Mutational analysis of a minibinder against a HicB family protein

The target was a protein of the HicB family toxin-antitoxin system from Microbacteriaceae, possibly a single domain of it. Its site combined a strand surface, adjoining loops and a neighbouring helix, and was faced by the two helices of a 65-residue minibinder.

Target sequence: MMTFDVVATREGKWWMVTIPALDGLTQARRLSEAGVMAREFIASTLEISVDEVGVHVEVDAVGEVHGIVKTLDAIRAERLRAEALERDATNAASDLAKRLVQQNVPLRDIGTVLGVSHQRAHQLVSR

Starting binder sequence: MSEKDKRIVEYQKKQIKEDEEKIVKILKKAYENGEKLTEKEQELIKLKLKLIKQMEELIQDLLQD

Here is the predicted structure of the unmutated complex.
């Protein structure tokens, strides 16, 4: 299966869909149809079955709103960073919990020190 | 009509002409050889006719703006 990147831009009543690899242009009434329209254009142009064509649709402009792809990429990057920070905090809490176990601190007291439940303290020690 | 719209209309008219010529070529070959269209040829013709209709709708909208 051949996969193409295509870009949808809102123009009036139409979503204009560009296919850079083929220097192609097609259109759709609804954004949900942009993928199907692009696959059909590509299949017709290359004279292959639509089933052999995949597309990845990106929306880059809606009216005066531009840079949508760049903005979505930035949002994804921030979400990934937040996930990494959460993992780092959990790992640090686990390391502290394990060191407290080595000092014979009971799990209930480890939970109090970390500000977490008894059950959560048990989870952190067992990681 | 904007210059961008004129370029879109010209592009679409060229695409329609190319699709129509391909359809005629496929039909003419089958007729001359006394052969039925293959399933692949039938699907391609249906697809090109669908795309032609959609391109004509876009052209109509752009010319009426």
């Amino acid at each position: 299966m051949m996969t193409f990147d295509v870009v949808a831009t809102r123009e009036g009543k139409w979503w204009m869909v560009t296919i850079p690899a083929l220097d192609g242009l097609t259109q759709a009434r609804r954004l949900s149809e942009a993928g199907v329209m692009a696959r059909e254009f590509i299949a017709s142009t290359l004279e292959i079955s639509v089933d052999e064509v995949g597309v990845h649709v990106e929306v880059d402009a809606v009216g005066e709103v531009h840079g949508i792809v760049k903005t979505l990429d930035a949002i994804r990057a921030e979400r990934l960073r937040a996930e990494a920070l959460e993992r780092d905090a959990t790992n640090a809490a686990s390391d502290l919990a394990k060191r407290l176990v080595q000092q014979n601190v009971p799990l209930r007291d480890i939970g109090t020190v970390l500000g977490v439940s008894h059950q959560r303290a048990h989870q952190l020690v067992s990681r | 009509m904007s210059e961008k719209d004129k370029r879109i209309v010209e592009y679409q008219k060229k695409q329609i002409k190319e699709d129509e010529e391909k359809i005629v070529k496929i039909l003419k070959k089958a007729y001359e050889n006394g052969e039925k269209l293959t399933e692949k040829e039938q699907e391609l013709i249906k697809l090109k006719l669908k795309l032609i209709k959609q391109m004509e709708e876009l052209i109509q909208d752009l010319l009426q703006d």

The target's strands presented Glu11, Trp14, Met16, Leu25 and Gln27, its helix Met37, Glu40, Phe41 and Ser44, and its loops Lys13, Arg29 and Glu47. All structures and outcomes were computed, and none was tested experimentally. Each mutant was built on, and compared with, the current lead, initially the starting design. Mutations always refer to the binder.

1. Valine in place of Leu58 was predicted to improve binding. Both side chains, on the second helix, packed against the target's Trp14, Met16 and Gln27. Nearby, binder Leu51 moved from the target's Glu40 to Phe41, and binder Leu44 gained contact with target Ser44. The shorter side chain may have let the helix seat more closely. This mutant became the current lead.

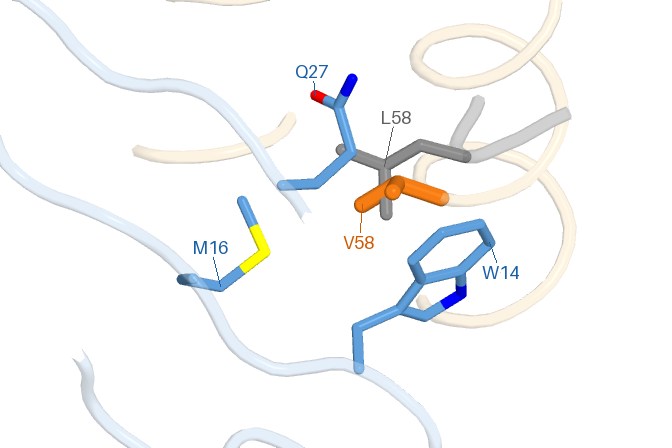
Valine in place of Leu58 beside target Trp14, Met16 and Gln27, with the old side chain gray, the new one orange and target residues blue. In every panel, a dashed line is a polar contact in that particular model; the description keeps to bonds found in a majority of the models.

2. For asparagine in place of Gln12, the computed verdict was an equivalent binder. Glutamine had hydrogen-bonded from the first helix to the target's Gln27, which the shorter amide only grazed. That bond appeared dispensable, perhaps because binder Gln54 still engaged Gln27, now through its backbone. The lead was unchanged.

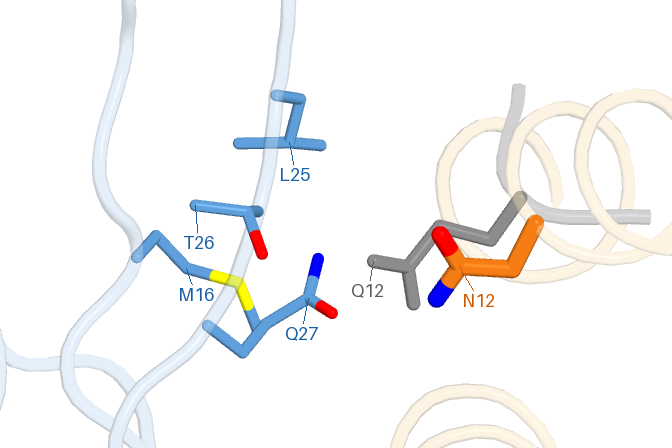
Asparagine in place of Gln12, with target Met16, Leu25, Thr26 and Gln27.

3. With lysine in place of Leu44, modelled engagement of the target waned. Leucine had rested on the target's Ser44 and Glu47. Lysine formed a salt bridge with Glu47, but binder Lys22 lost its own bridge to that residue, and binder Leu51 left target Phe41. The mutation apparently gave up packing merely to replace an existing charge pair, and it was dropped.

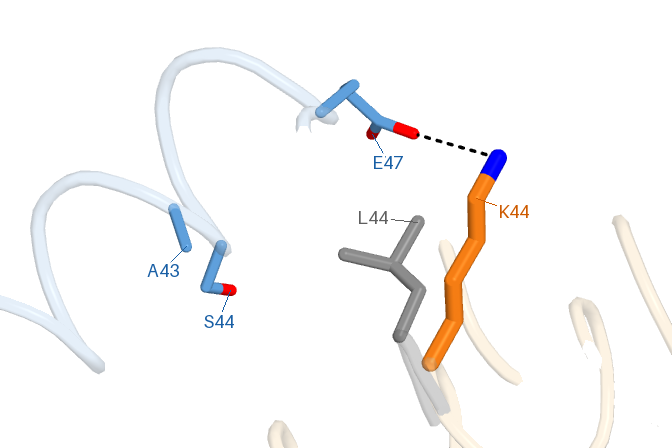
Lysine in place of Leu44, with target Ala43, Ser44 and Glu47.

4. The next mutant carried glutamate in place of Leu44 and arginine in place of Glu57. It was predicted to hurt binding severely and was discarded. Glu44 put a negative charge beside the target's Glu47, and the bridge from binder Lys22 again disappeared. Arg57 lay against target Trp14 as glutamate had. Repulsion and lost packing at position 44 were plausible causes, although the mutations were not separated.

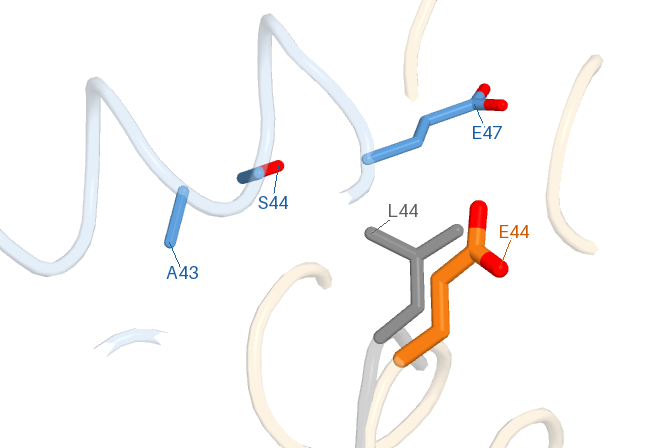
Glutamate in place of Leu44, with target Ala43, Ser44 and Glu47.

5. Phenylalanine in place of Leu51 weakened predicted binding. Leucine had packed on the target's Phe41, and the ring extended this contact to Met37 and Glu40. However, binder Lys50 no longer packed on Glu40, suggesting that the extra bulk disturbed the fit between the helices. Leucine was retained.

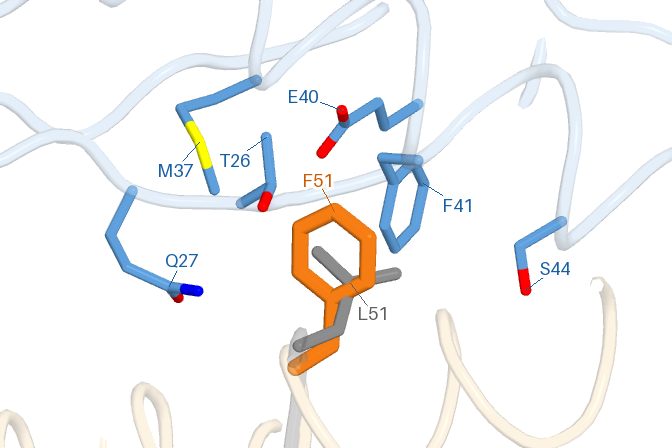
Phenylalanine in place of Leu51, with target residues including Met37, Glu40 and Phe41.

6. Histidine in place of Lys4, with tyrosine in place of Asp19, was judged a greatly impaired binder in the prediction. Lysine had packed on and formed a salt bridge with the target's Glu11, whereas the mostly neutral histidine offered only a hydrogen bond. Tyr19, like the aspartate, only brushed the target helix, and binder Lys22 lost its bridge to target Glu47. Weaker charge pairing probably contributed, and neither mutation was kept.

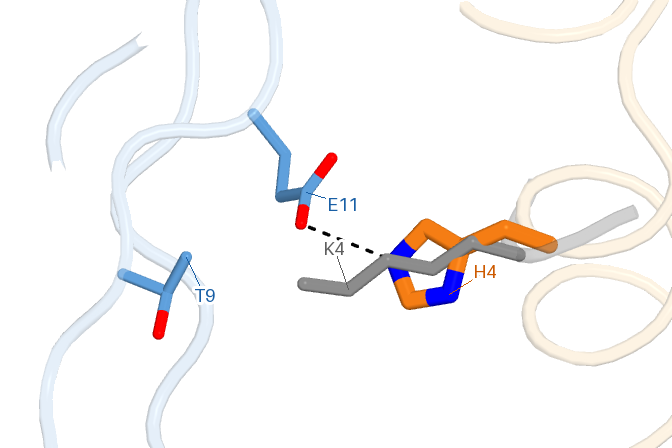
Histidine in place of Lys4, with target Thr9 and Glu11.

7. With alanine in place of Asp5 and isoleucine in place of Leu47, computed engagement intensified. Alanine removed a negative charge close to the target's Glu11. Isoleucine kept only Glu40 of the target residues that leucine had covered, losing Ala43, Ser44 and Val50, while binder Tyr11 gained a hydrogen bond to the backbone of target Asp23. Relief of repulsion was a reasonable explanation, but neither mutation was tried alone. Both entered the current lead.

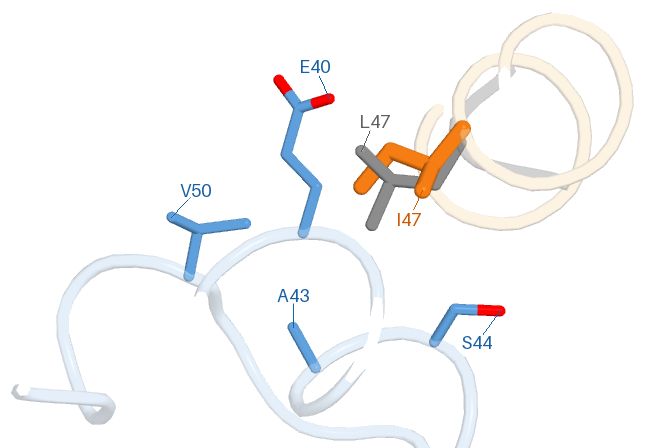
Isoleucine in place of Leu47, with target Glu40, Ala43, Ser44 and Val50.

8. Glutamate in place of Asp61 was combined with alanine in place of Leu62, near the end of the second helix. The pair was expected to hurt binding and was set aside. Glutamate kept the hydrogen bond to the target's Trp14 but paired with Arg29 instead of Lys13. Alanine lost leucine's marginal contact with target Glu11, and binder Val58 came away from target Met16. Either mutation could have loosened this end of the interface.

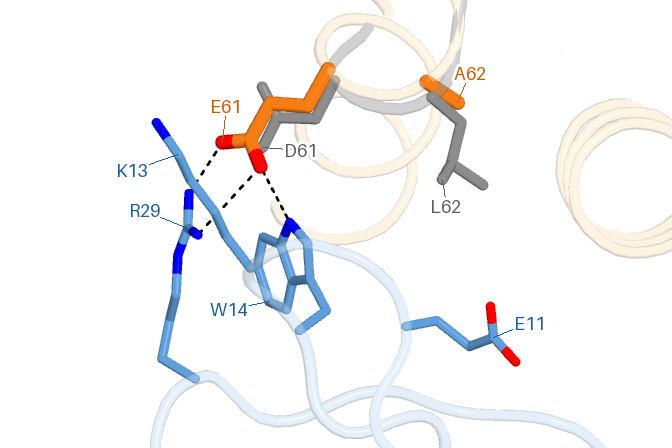
Glutamate in place of Asp61 and alanine in place of Leu62, with target Glu11, Lys13, Trp14 and Arg29.

9. Threonine in place of Gln54, with histidine in place of Leu62, was predicted to weaken binding. Threonine preserved the hydrogen bond to the target's Gln27 and added packing on Met37, while histidine remained peripheral. The losses lay elsewhere: binder Val58 left target Met16, and binder Tyr11 left target Asp23 and Gly24. The resemblance to the previous mutant hinted at an indirect role for Leu62. The lead stood.

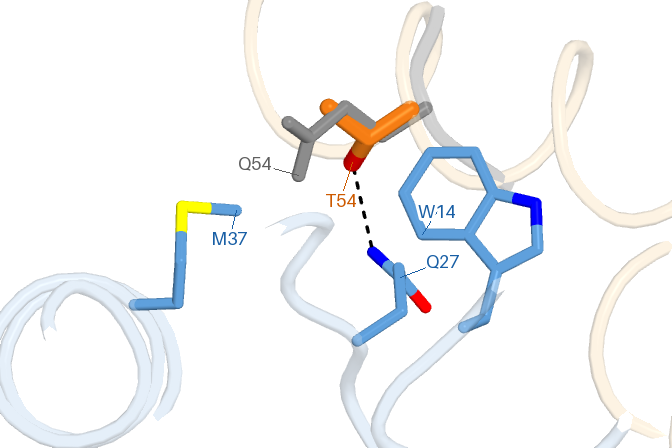
Threonine in place of Gln54, with target Trp14, Gln27 and Met37.

10. For alanine in place of Glu57 and phenylalanine in place of Leu62, the modelled verdict was an equivalent binder. Alanine still touched the target's Trp14, and phenylalanine packed on Glu11, which leucine had scarcely reached. Binder Val58 stayed on target Met16, consistent with a large hydrophobic residue being tolerated at position 62. Neither mutation was adopted.

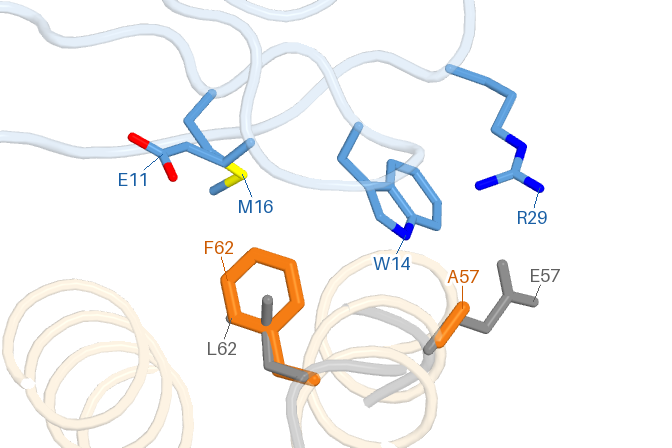
Alanine in place of Glu57 and phenylalanine in place of Leu62, with target Glu11, Trp14, Met16 and Arg29.

11. With tyrosine in place of both Ile8 and Lys50, predicted engagement fell sharply. Tyr8 met the same target residues as isoleucine: Glu11, Met16 and Leu25. Tyr50 kept contact with the target's Met37 but lost lysine's salt bridge and packing with Glu40, and binder Ile47 and Leu51 also lost their hold on the target helix. The missing charge was a likely factor, though crowding at position 8 could not be excluded. Both mutations were dropped.

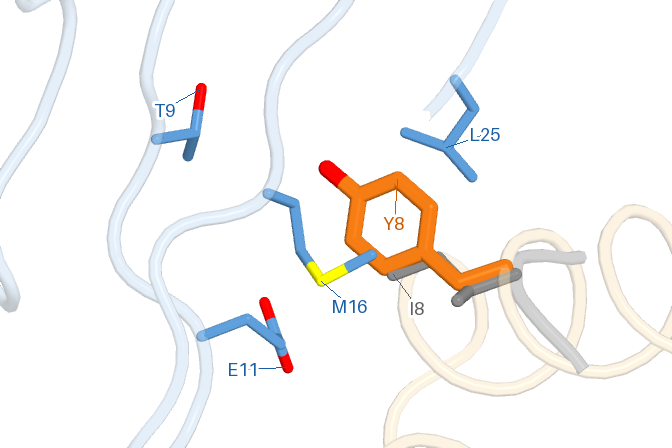
Tyrosine in place of Ile8, with target Thr9, Glu11, Met16 and Leu25.

12. Another mutant had isoleucine in place of Ala5 and phenylalanine in place of Tyr11. It was computed to hurt binding and was not kept. Tyrosine had hydrogen-bonded to the backbone of the target's Asp23 and Leu25 and packed on Gly24 and Leu25. Phenylalanine retained only the packing on Leu25, and Ile5 made no stable contact. Binder Gln15 picked up a bond to that backbone, but apparently did not make up for the missing hydroxyl.

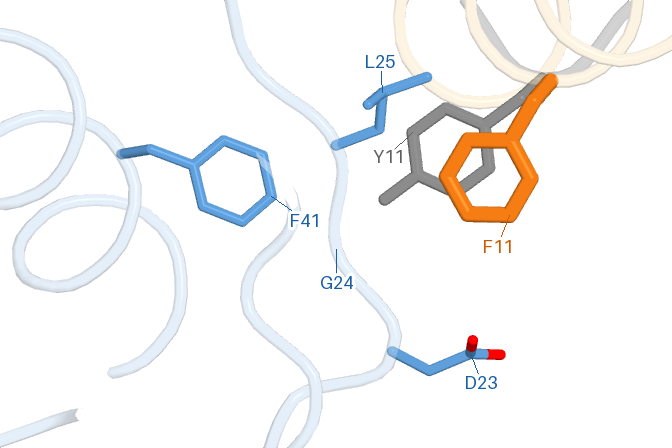
Phenylalanine in place of Tyr11, with target Asp23, Gly24, Leu25 and Phe41.

13. Proline in place of Leu62 weakened modelled binding. Little direct contact was lost, since leucine had only skimmed the target's Glu11. Yet binder Val58 again left target Met16, and binder Tyr11 left target Asp23, as in the alanine and histidine mutants. Proline may have distorted the helix end, but the shared pattern suggested that a bulky hydrophobic side chain here supported the neighbouring contacts. Leucine stayed.

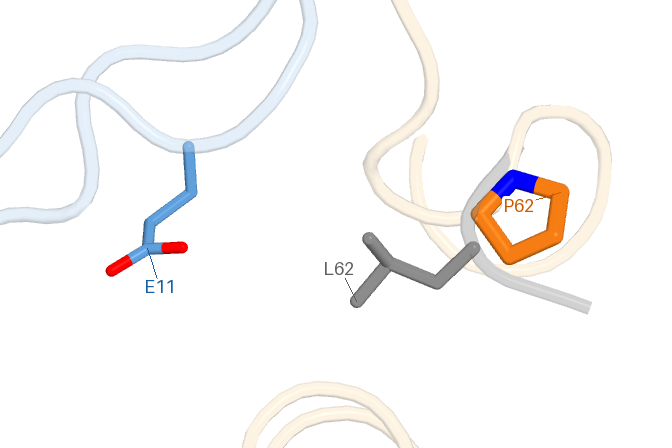
Proline in place of Leu62, with target Glu11.

14. Arginine in place of both Lys4 and Lys22 gave a predicted verdict of an improved binder. In the current lead, Lys4 had only fleeting contact with the target's Thr9 and Glu11, whereas Arg4 packed on Thr9 and formed a salt bridge with Glu11. Arg22 maintained the bridge to target Glu47. The longer reach at position 4 was the more visible difference, although it was not isolated. Both mutations were carried forward.

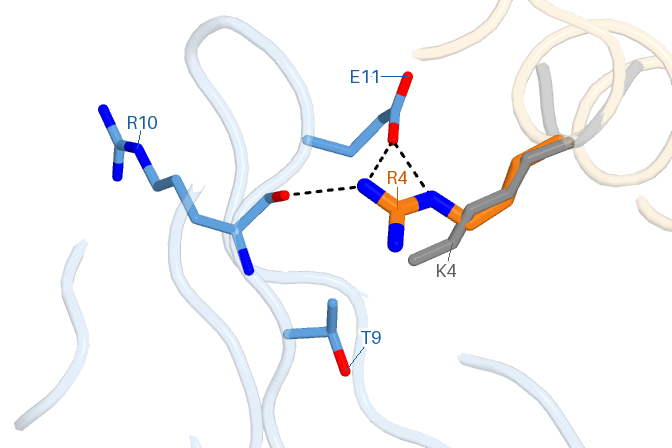
Arginine in place of Lys4, with target Thr9, Arg10 and Glu11.

15. With glutamine in place of Arg4 and asparagine in place of Lys48, expected engagement waned. Glutamine lost the packing on the target's Thr9 and the salt bridge with Glu11, while asparagine preserved lysine's hydrogen bond to target Ser44. Together with the histidine mutant, this suggested a preference for positive charge at position 4, though each had a second mutation. The lead was retained.

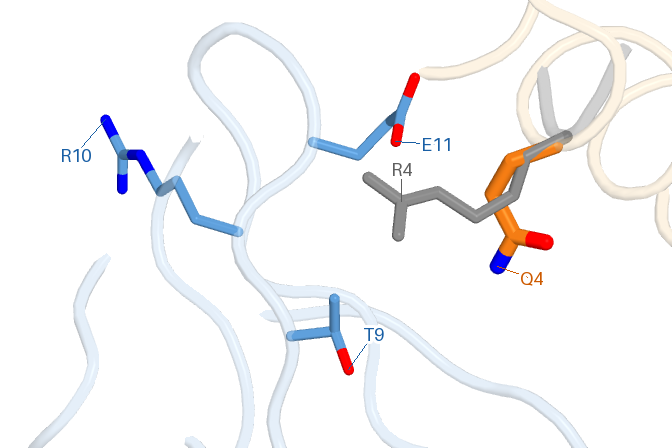
Glutamine in place of Arg4, with target Thr9, Arg10 and Glu11.

16. Arginine in place of Ser2 was examined next. It left predicted binding about the same and was not adopted. From the binder's N-terminal loop, arginine formed a salt bridge with the target's Glu11, which serine had hardly contacted. Binder Arg4 already paired with that glutamate, so another partner on a flexible end probably added little.

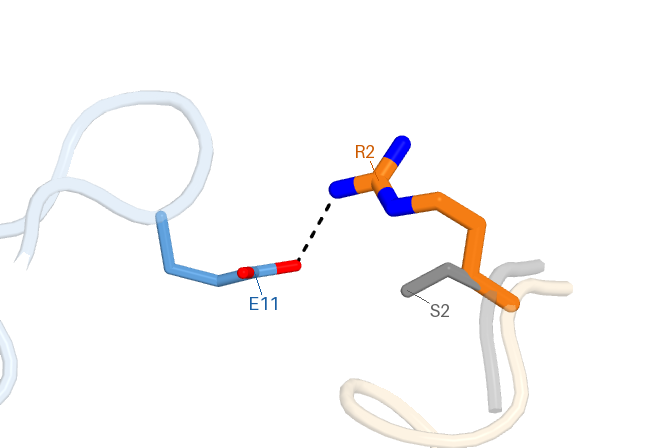
Arginine in place of Ser2, with target Glu11.

17. Aspartate in place of Glu57 had no appreciable effect on computed binding. The shorter acid lay against the target's Trp14 just as glutamate had, and no other contacts changed. As in the alanine mutant, this contact did not seem to need a long side chain. The lead was unchanged.

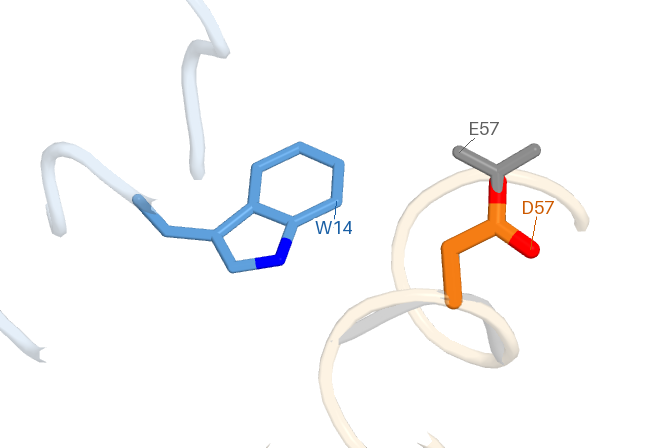
Aspartate in place of Glu57, with target Trp14.

18. For leucine in place of Gln54, the predicted verdict was an equivalent binder. Leucine gave up the hydrogen bond to the target's Gln27 but packed on Trp14, Gln27 and Met37, and binder Glu57 gained a salt bridge with target Arg29. These gains may have balanced the lost bond. Glutamine was kept.

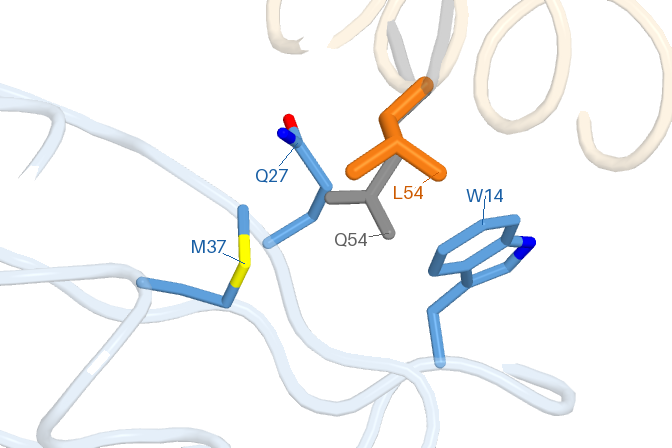
Leucine in place of Gln54, with target Trp14, Gln27 and Met37.

The best design overall was mutant 14, which differed from the start by Arg4, Ala5, Arg22, Ile47 and Val58. It was predicted to bind far better than the starting design, and its interface was modelled with confidence.

Final binder sequence: MSERAKRIVEYQKKQIKEDEERIVKILKKAYENGEKLTEKEQELIKIKLKLIKQMEEVIQDLLQD

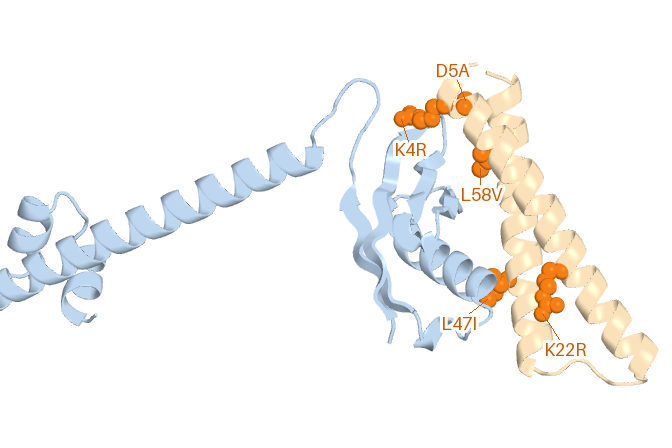
The whole final complex, with the target pale blue, the binder pale orange and side chains that differ from the start as orange spheres.

The predictions favored a binder that met this target's glutamates with positive charges: arginine at position 4 for Glu11, arginine or lysine at 22 for Glu47, and lysine at 50 for Glu40. Binder Asp61 complemented the target's Lys13 and Arg29 and hydrogen-bonded to Trp14. Between these charges, the favored side chains were aliphatic and of modest size, with Ile8 and Val58 on the target's strands and Leu44, Ile47 and Leu51 along its helix. Binder Tyr11 supplied both packing and hydrogen bonds along the target backbone from Asp23 to Leu25, and position 62 appeared to need hydrophobic bulk. Positions 2, 12, 54 and 57 tolerated some substitution.

The predictions argued against a charge at position 44, an aromatic ring at 51 and proline at 62, and showed no benefit from an extra cation for an already paired glutamate. Less directly, because the evidence came from double mutants, they disfavored an acid at 5, neutral residues at 4 and 50, and removal of the Tyr11 hydroxyl.